Engineer: What surface of the target does this binder cover?

Analyst: It covers one face of a helix, a neighbouring strand and nearby loops on bacterial NADH-quinone oxidoreductase subunit C. The patch mixes nonpolar side chains with charged ones. All structures and outcomes here are computed, not measured, with each effect drawn from comparing predicted interfaces.

Engineer: The target sequence is: MRWHRQWGDDTVVLKREATLDVCRFLRHDPDLLYDLFIDLTVVDYLPREPRFEIVVHLYSVAHKHRLRLKVLLEESDLVMDTLTGVWRGSDWFEREAWDMYGVVFRGHPNLKRILLYERFEGHPLRKDYPIDRRQPLIGPKN

The starting binder, a nanobody, is: DVQLVESGGGLVQPGGSLRLSCAASESTEGLGFDAWYRQGPGEQRELVAVIIAETFIKYADSVKGRFTISRDNAKNMVYLLMSNLRPEDTAVYYCNRGYGGPWGQGTQVTVSS

Backbone model:
């Protein structure tokens, strides 16, 4: 079966400043209705600039179609608007992206670490995180 | 602060063609989407065509195959090429780039024999 080649997702590359308005449109327009938030992930393309790519997967239950969004962010300004106002399901994924990569989501109701302790130094899934540097997985007492 | 001005409407015979234009007062570079809507007499405003970024294009089923949306970023212009026009395409046409945004005055298209 050739479903993977025939059903490859449409992909839209958005500028950061347009992302929230496009997301509202994608979710609410009757002909689009991308109401299911699948996931949000981060790709680190070091040494490329823009270094970071935010990848979002969406699905429309009513129309049975998928969409991939990509937002390119520079290391020196690693921030975008939270999508939690459009899809509540983005909450945990945005916290993971912050925790592991340092992506800031403006307006997120509780953008705190979820996998590492609060005072953990750095973002361990970045390609330039020192391989010989180790920190305790259980944080010290404050 | 971006102003959008629609033009290119008019009276046309069934089967005819028109090209609508939408002039932006500022660059369209980096904008999320450009859309054309229409509103017929006594009807609600409906989405006709949208282009997101450079590559994602969607049309209402009623115009698919007859209308083409396009963008010229160098001229800050968005176009709607309408061909094989029908009386039911009669409406005021609006361009927009904000969900629910402020609406301009639009351009009237009338298809009548």
């Amino acid at each position: 079966m050739r479903w993977h080649r025939q059903w490859g997702d449409d992909t839209v590359v958005l500028k950061r400043e347009a992302t929230l308005d496009v997301c509202r449109f994608l979710r609410h327009d009757p002909d689009l209705l991308y109401d299911l938030f699948i996931d949000l992930t981060v790709v680190d393309y070091l040494p490329r600039e823009p270094r970071f790519e935010i990848v979002v997967h969406l699905y429309s239950v009513a129309h049975k179609h998928r969409l991939r969004l990509k937002v390119l962010l520079e290391e020196s300004d690693l921030v975008m608007d939270t999508l939690t106002g459009v899809w509540r399901g983005s909450d945990w994924f945005e916290r993971e992206a912050w925790d592991m990569y340092g992506v800031v989501f403006r307006g997120h109701p509780n953008l705190k670490r979820i996998l590492l302790y609060e005072r953990f130094e750095g973002h361990p899934l970045r390609k330039d995180y020192p391989i010989d540097r180790r920190q305790p997985l259980i944080g010290p007492k404050n | 602060d971006v102003q959008l001005v629609e033009s290119g409407g008019g009276l046309v015979q069934p089967g005819g063609s028109l090209r609508l234009s939408c002039a932006a007062s500022e660059s369209t570079e980096g904008l999320g989407f450009d859309a054309w809507y229409r509103q017929g007499p006594g009807e609600q405003r409906e989405l006709v065509a949208v282009i997101i970024a450079e590559t994602f294009i969607k049309y209402a089923d009623s115009v698919k195959g007859r209308f083409t949306i396009s963008r010229d970023n160098a001229k800050n212009m968005v176009y709607l090429l309408m061909s094989n026009l029908r009386p039911e395409d009669t409406a005021v046409y609006y361009c927009n780039r904000g969900y629910g945004g402020p609406w301009g005055q639009g351009t009237q298209v009338t298809v009548s024999s």

Numbering is sequential along each chain, with no antibody scheme. What touches what at the start?

Analyst: The binder's Phe33 in CDR1, Val50 and Ile52 in CDR2, Tyr99 in CDR3 and framework Leu47 gather around target Phe25. Binder Glu29 forms a salt bridge with target Lys15. Each mutant is built on, and compared with, the best design so far, called the incumbent.

Engineer: Take Phe56Gln, in CDR2, where the ring rests against target Asp10, Val12 and Leu67. What happens?

Analyst: It is predicted to weaken binding, so the starting design stays. The mutant cannot be placed reliably, leaving its contacts unknown. A polar amide probably covers valine and leucine less well than a hydrophobic side chain does.

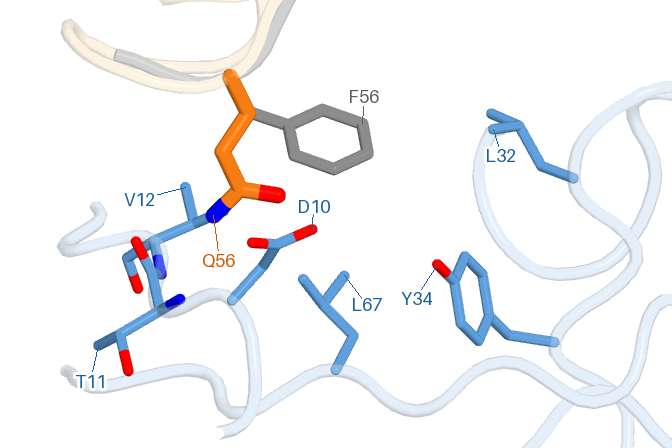
Phe56Gln is overlaid on the incumbent's pose near target Asp10, Val12 and Leu67, with the old side chain gray, the new one orange and target residues blue. The close-ups each come from a single predicted structure, whose polar contacts are dashed; some don't hold up in repeat predictions, and the text doesn't count them.

Engineer: What about Leu31Asp with Ala53Gly? In CDR1, Leu31 grazes target Ala18, and in CDR2, Ala53 grazes target Val12 and Val13.

Analyst: The pair is predicted to strengthen binding, and both edits enter the incumbent. The binder shifts, its new Asp31 lies against target Lys15, and Gly53 brushes target Val13 and Leu14. An acid beside a lysine may help, and glycine may let the loop settle, but their effects cannot be separated.

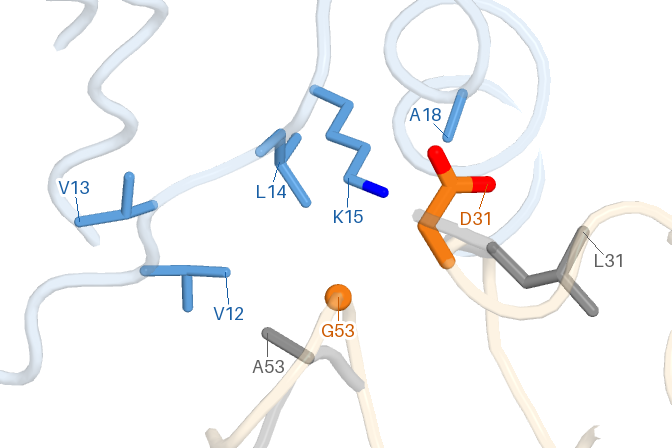
Leu31Asp and Ala53Gly are shown with target Val12, Val13, Leu14, Lys15 and Ala18.

Engineer: In this pose, Lys58 of CDR2 has no consistent partner on the target. How does Lys58His fare?

Analyst: That is a predicted loss. Histidine meets target Asp31 and Leu32, but the binder moves and its framework loses contacts: Tyr37 leaves target Asp29, while Leu47 gives up a backbone hydrogen bond to target Asp31 and its contact with Leu32. The new contacts seem to cost more than they bring.

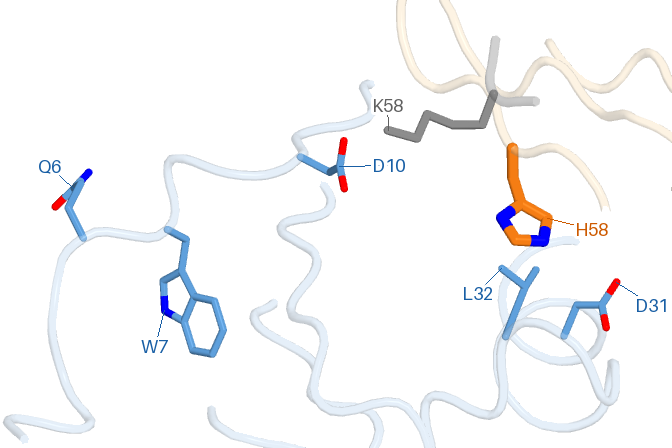
Lys58His is shown with target Trp7, Asp10, Asp31 and Leu32.

Engineer: And Phe33Leu, where the binder's ring sits against target Phe25?

Analyst: It is predicted to diminish binding. Leucine reaches target Val22 as well as Phe25, yet the pose changes, breaking the contact of Tyr37 with target Asp29 and the hydrogen bond of Leu47 to target Asp31. The aromatic ring may hold the binder at an angle that lets the framework engage.

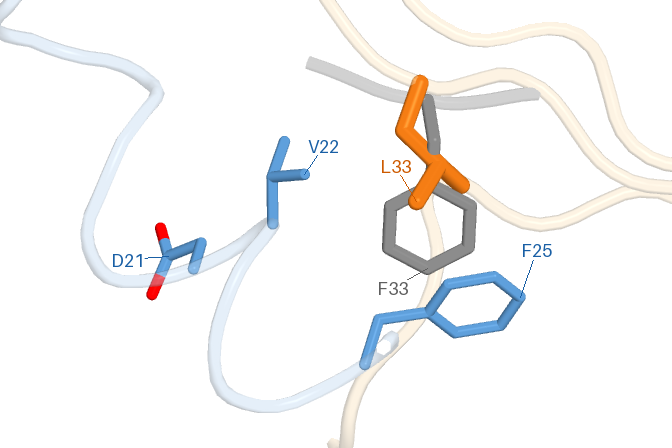
Phe33Leu appears beside target Asp21, Val22 and Phe25.

Engineer: Its CDR1 neighbour Gly32 lightly touches target Ala18 and Val22. What does Gly32Ile do?

Analyst: It brings a large predicted loss, with no dependable pose. Light contact need not mean spare room. A branched side chain may crowd the helix, or the loop may need the backbone freedom of glycine.

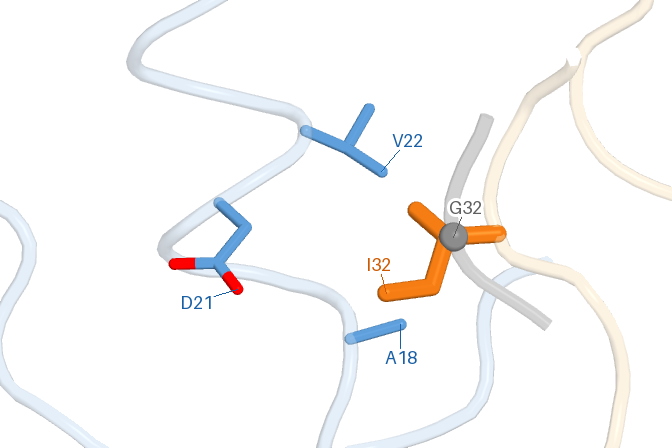
Gly32Ile appears beside target Ala18, Asp21 and Val22.

Engineer: In CDR3, Tyr99 leans on target Arg24 and His28. What comes of Tyr99Ile?

Analyst: Binding is predicted to weaken sharply, and the mutant's placement is uncertain. A broad aromatic ring can lie along arginine and histidine side chains, which the shorter, branched isoleucine probably cannot match.

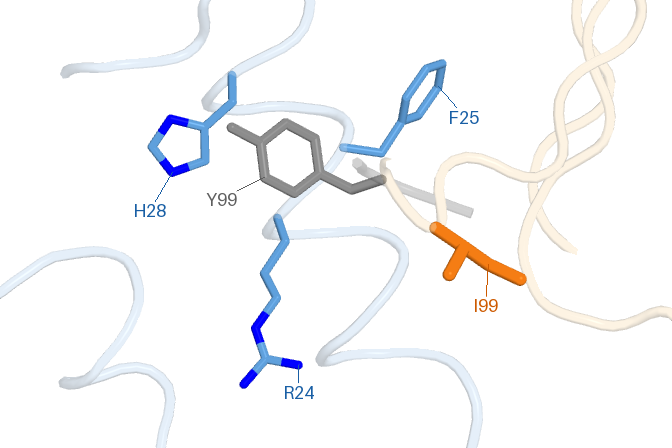
Tyr99Ile is overlaid on the incumbent's pose with target Arg24, Phe25 and His28.

Engineer: Consider Phe56Asn with Lys58Tyr. Phe56 now contacts target Asp10 and Val12, while Lys58 still lacks a regular partner.

Analyst: Together they are predicted to diminish binding greatly. There is no trustworthy pose to read. Another amide at position 56 echoes the glutamine result, although Tyr58 may share the responsibility.

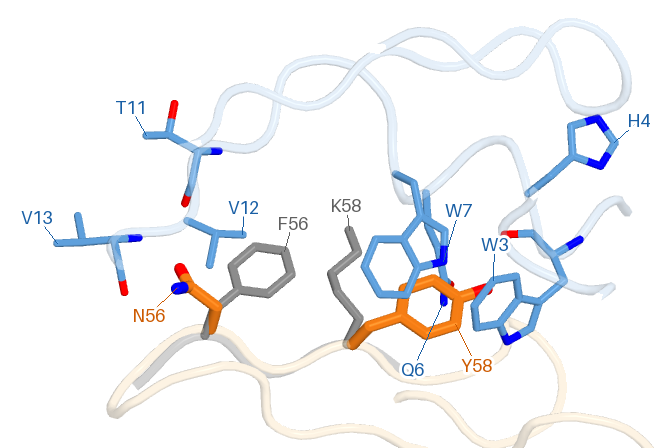
Phe56Asn and Lys58Tyr are overlaid on the incumbent's pose near target Trp3, Gln6, Trp7 and Val12.

Engineer: What about Ile52Tyr? That CDR2 isoleucine nestles among target Val12, Val22 and Phe25.

Analyst: The predicted loss is large, and the mutant has no well-defined placement. Isoleucine fits where strand meets helix, and tyrosine is probably too long for that space, besides bringing a hydroxyl among nonpolar groups.

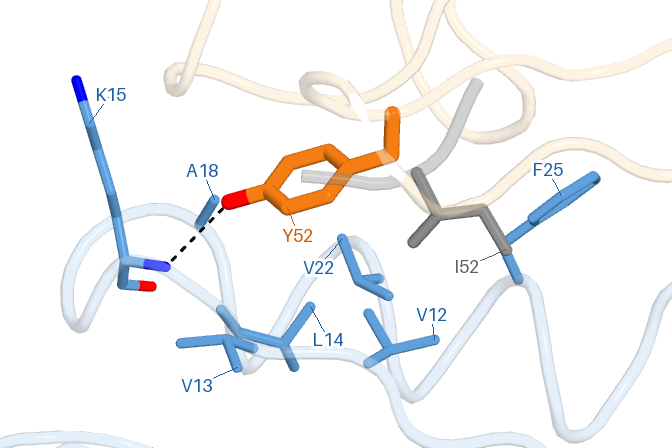
Ile52Tyr is shown among target Val12, Leu14, Val22 and Phe25.

Engineer: Suppose Gly32Pro comes with Phe33His. The glycine skims target Ala18 and Val22, and the phenylalanine contacts target Phe25.

Analyst: This mutant is predicted to weaken binding. Both new residues keep those partners, but binder Leu47 loses target Leu32. Proline restricts the backbone and histidine is more polar than phenylalanine, so either could disturb the fit.

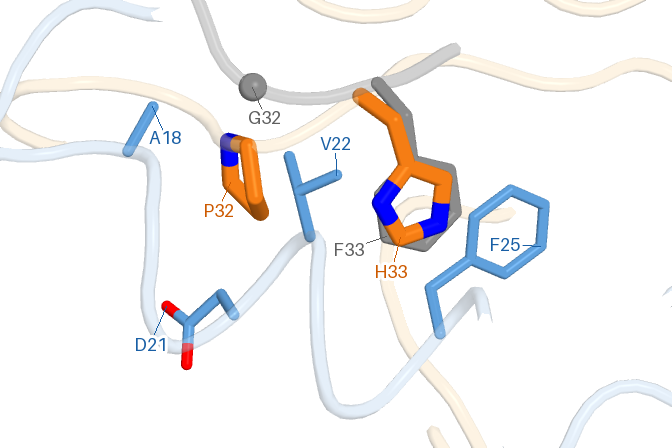
Gly32Pro and Phe33His are shown with target Ala18, Asp21, Val22 and Phe25.

Engineer: How about Gly32Ser with Phe56Glu, changing the residue that brushes target Ala18 and Val22 and the one covering target Asp10 and Val12?

Analyst: A heavy predicted loss follows, without a reliable pose. Glutamate would put negative charge near target Asp10 while removing hydrophobic cover from Val12. Serine could also contribute.

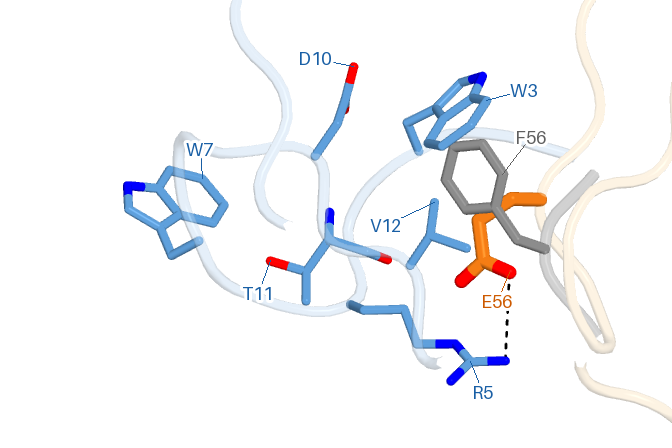
Phe56Glu is shown with target Trp3, Arg5, Trp7, Asp10 and Val12.

Engineer: And Gly32His with Phe33Asp? Again, the old residues meet target Ala18 and Val22 lightly and Phe25 closely.

Analyst: These edits are predicted to weaken binding severely, and the new contacts cannot be assigned. Bulk at position 32 and a charge facing target Phe25 are both plausible causes.

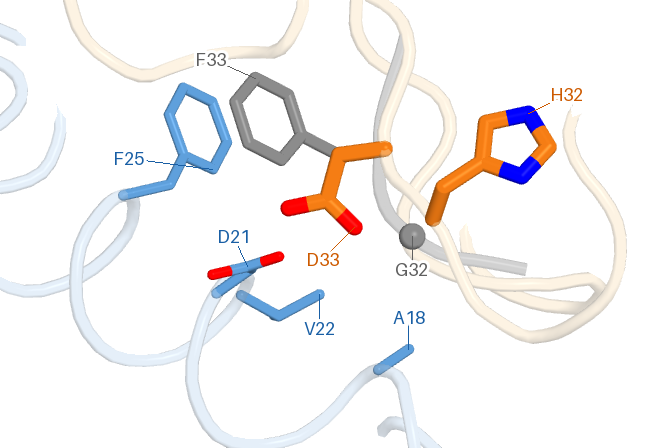
Gly32His and Phe33Asp are overlaid on the incumbent's pose with target Ala18, Asp21, Val22 and Phe25.

Engineer: Binder Asp34, also in CDR1, makes no lasting contact with the target. What does Asp34Ser do?

Analyst: It is predicted to boost binding and joins the incumbent. Serine has no regular target partner either, but binder Tyr99 now reaches target Phe25. Direct contacts do not explain the result. Removing the charge may let neighbouring side chains settle differently.

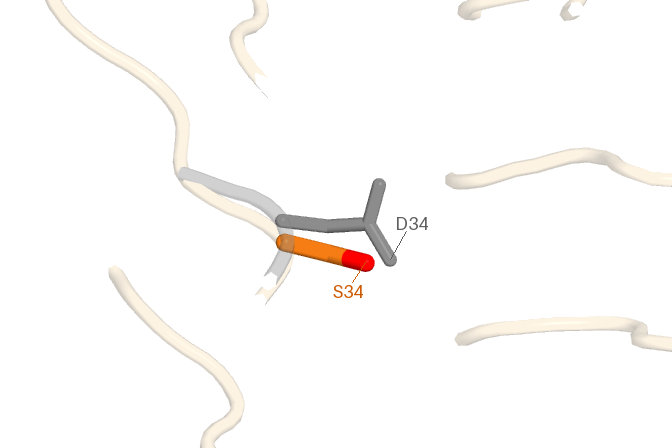
Asp34Ser is shown with no target residue close enough to draw.

Engineer: What of Phe56Leu with Gly98His? Here Phe56 touches target Asp10, Val12 and Leu67, and Gly98 in CDR3 just reaches target Asp21.

Analyst: That is a predicted gain, and both edits are carried forward. Leu56 keeps target Asp10 and Val12 but loses Leu67, while His98 still only grazes Asp21. These contacts do not account for the gain, and neither edit can be credited alone. It does suggest that position 56 can do without a ring if it stays hydrophobic.

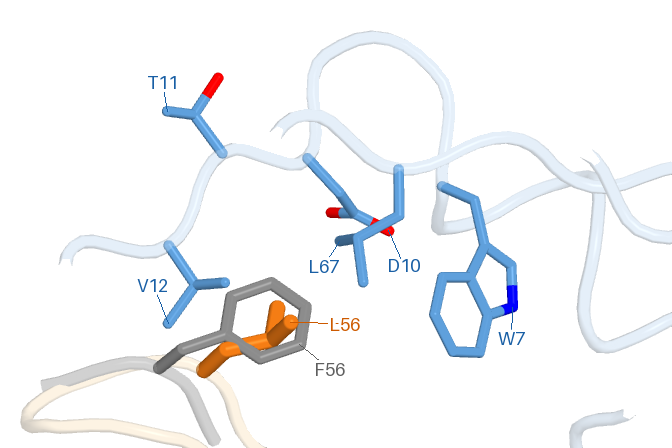
Phe56Leu appears with target Trp7, Asp10, Val12 and Leu67.

Engineer: Take Gly32Glu with Val50Ser. Gly32 still skims target Ala18 and Val22, and Val50 rests on target Phe25.

Analyst: The pair is predicted to diminish binding steeply. Glu32 contacts target Leu14, Lys15 and Ala18 and hydrogen bonds to the Lys15 backbone, while Ser50 stays against Phe25. However, binder Asp31 loses target Lys15, and Phe33 loses target Val22. Glutamate may displace its neighbours, and serine is probably a poorer partner for an aromatic ring.

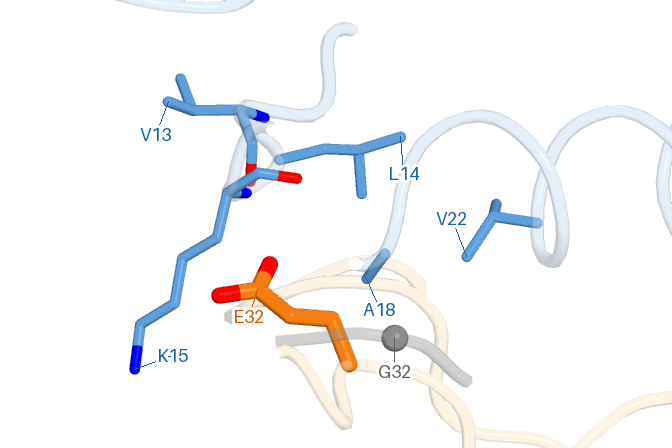
Gly32Glu appears with target Leu14, Lys15, Ala18 and Val22.

Engineer: Tyr99 now lies against target Arg24, Phe25 and His28, with a backbone hydrogen bond to Asp21. What happens with Tyr99Arg?

Analyst: The result is a large predicted loss. Arginine retains target Arg24 and Phe25, but the His28 contact and the hydrogen bond disappear, and two positive charges become neighbours. Taken with the isoleucine result, this suggests that the ring's shape matters.

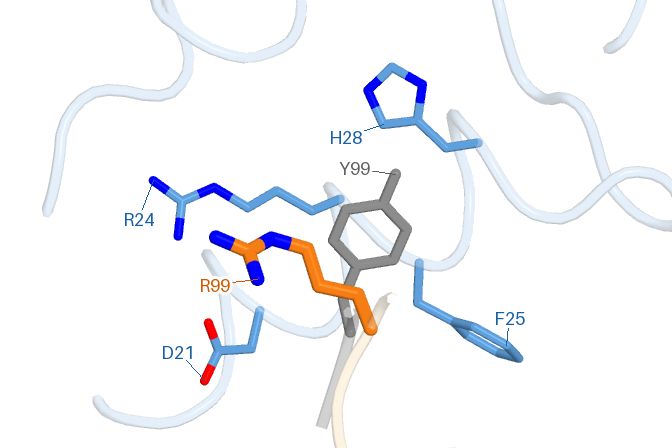
Tyr99Arg is shown with target Asp21, Arg24, Phe25 and His28.

Engineer: And Phe33Tyr with Val50Ile? Phe33 contacts target Val22 and Phe25, and Val50 also touches Phe25.

Analyst: Predicted binding is essentially unchanged, so the incumbent stays. Tyr33 keeps both partners, Ile50 adds target Trp7, and binder Lys58 gains a hydrogen bond to the backbone of target Gln6. Preserving aromatic and aliphatic character appears to be tolerated, though the extra contacts bring no evident benefit.

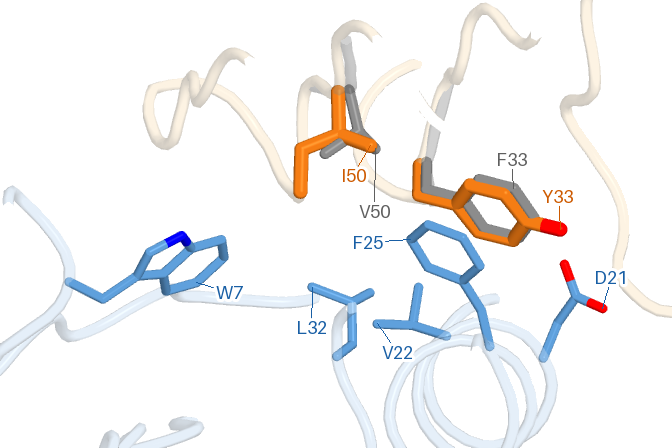
Phe33Tyr and Val50Ile are shown with target Trp7, Val22, Phe25 and Leu32.

Engineer: Which design comes out best overall?

Analyst: The one carrying Leu31Asp, Asp34Ser, Ala53Gly, Phe56Leu and Gly98His, which shows a large predicted gain over the start and a confidently modelled interface. Its sequence is: DVQLVESGGGLVQPGGSLRLSCAASESTEGDGFSAWYRQGPGEQRELVAVIIGETLIKYADSVKGRFTISRDNAKNMVYLLMSNLRPEDTAVYYCNRHYGGPWGQGTQVTVSS

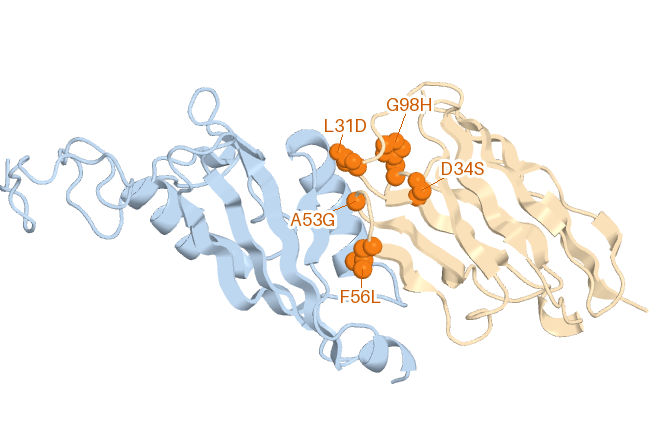
The whole final complex is shown with the target pale blue, the binder pale orange and the side chains that differ from the start as orange spheres.

Engineer: So what does this target want from a binder?

Analyst: The predictions favor a hydrophobic centre over target Val12, Val22 and Phe25. On the binder, that means an aromatic ring like phenylalanine at 33, compact aliphatic side chains at 50 and 52, and a nonpolar residue such as leucine at 56. Tyrosine at 99 extends the cover to target Arg24 and His28.

Around the rim, the favored design pairs charges: binder Glu29 and Asp31 with target Lys15, and binder Lys58 with target Asp10, while also lying against Trp3 and Trp7. Its framework takes part too, with Tyr37 on target Asp29 and Leu47 on target Asp31 and Leu32. In CDR1, the predictions prefer serine to aspartate at 34 and favor keeping glycine at 32, though only isoleucine is tested alone there.

They argue against bulk at 32, a large ring at 52, polar replacements at 56, losing the ring at 33 or 99, and any new contact that pulls established ones apart.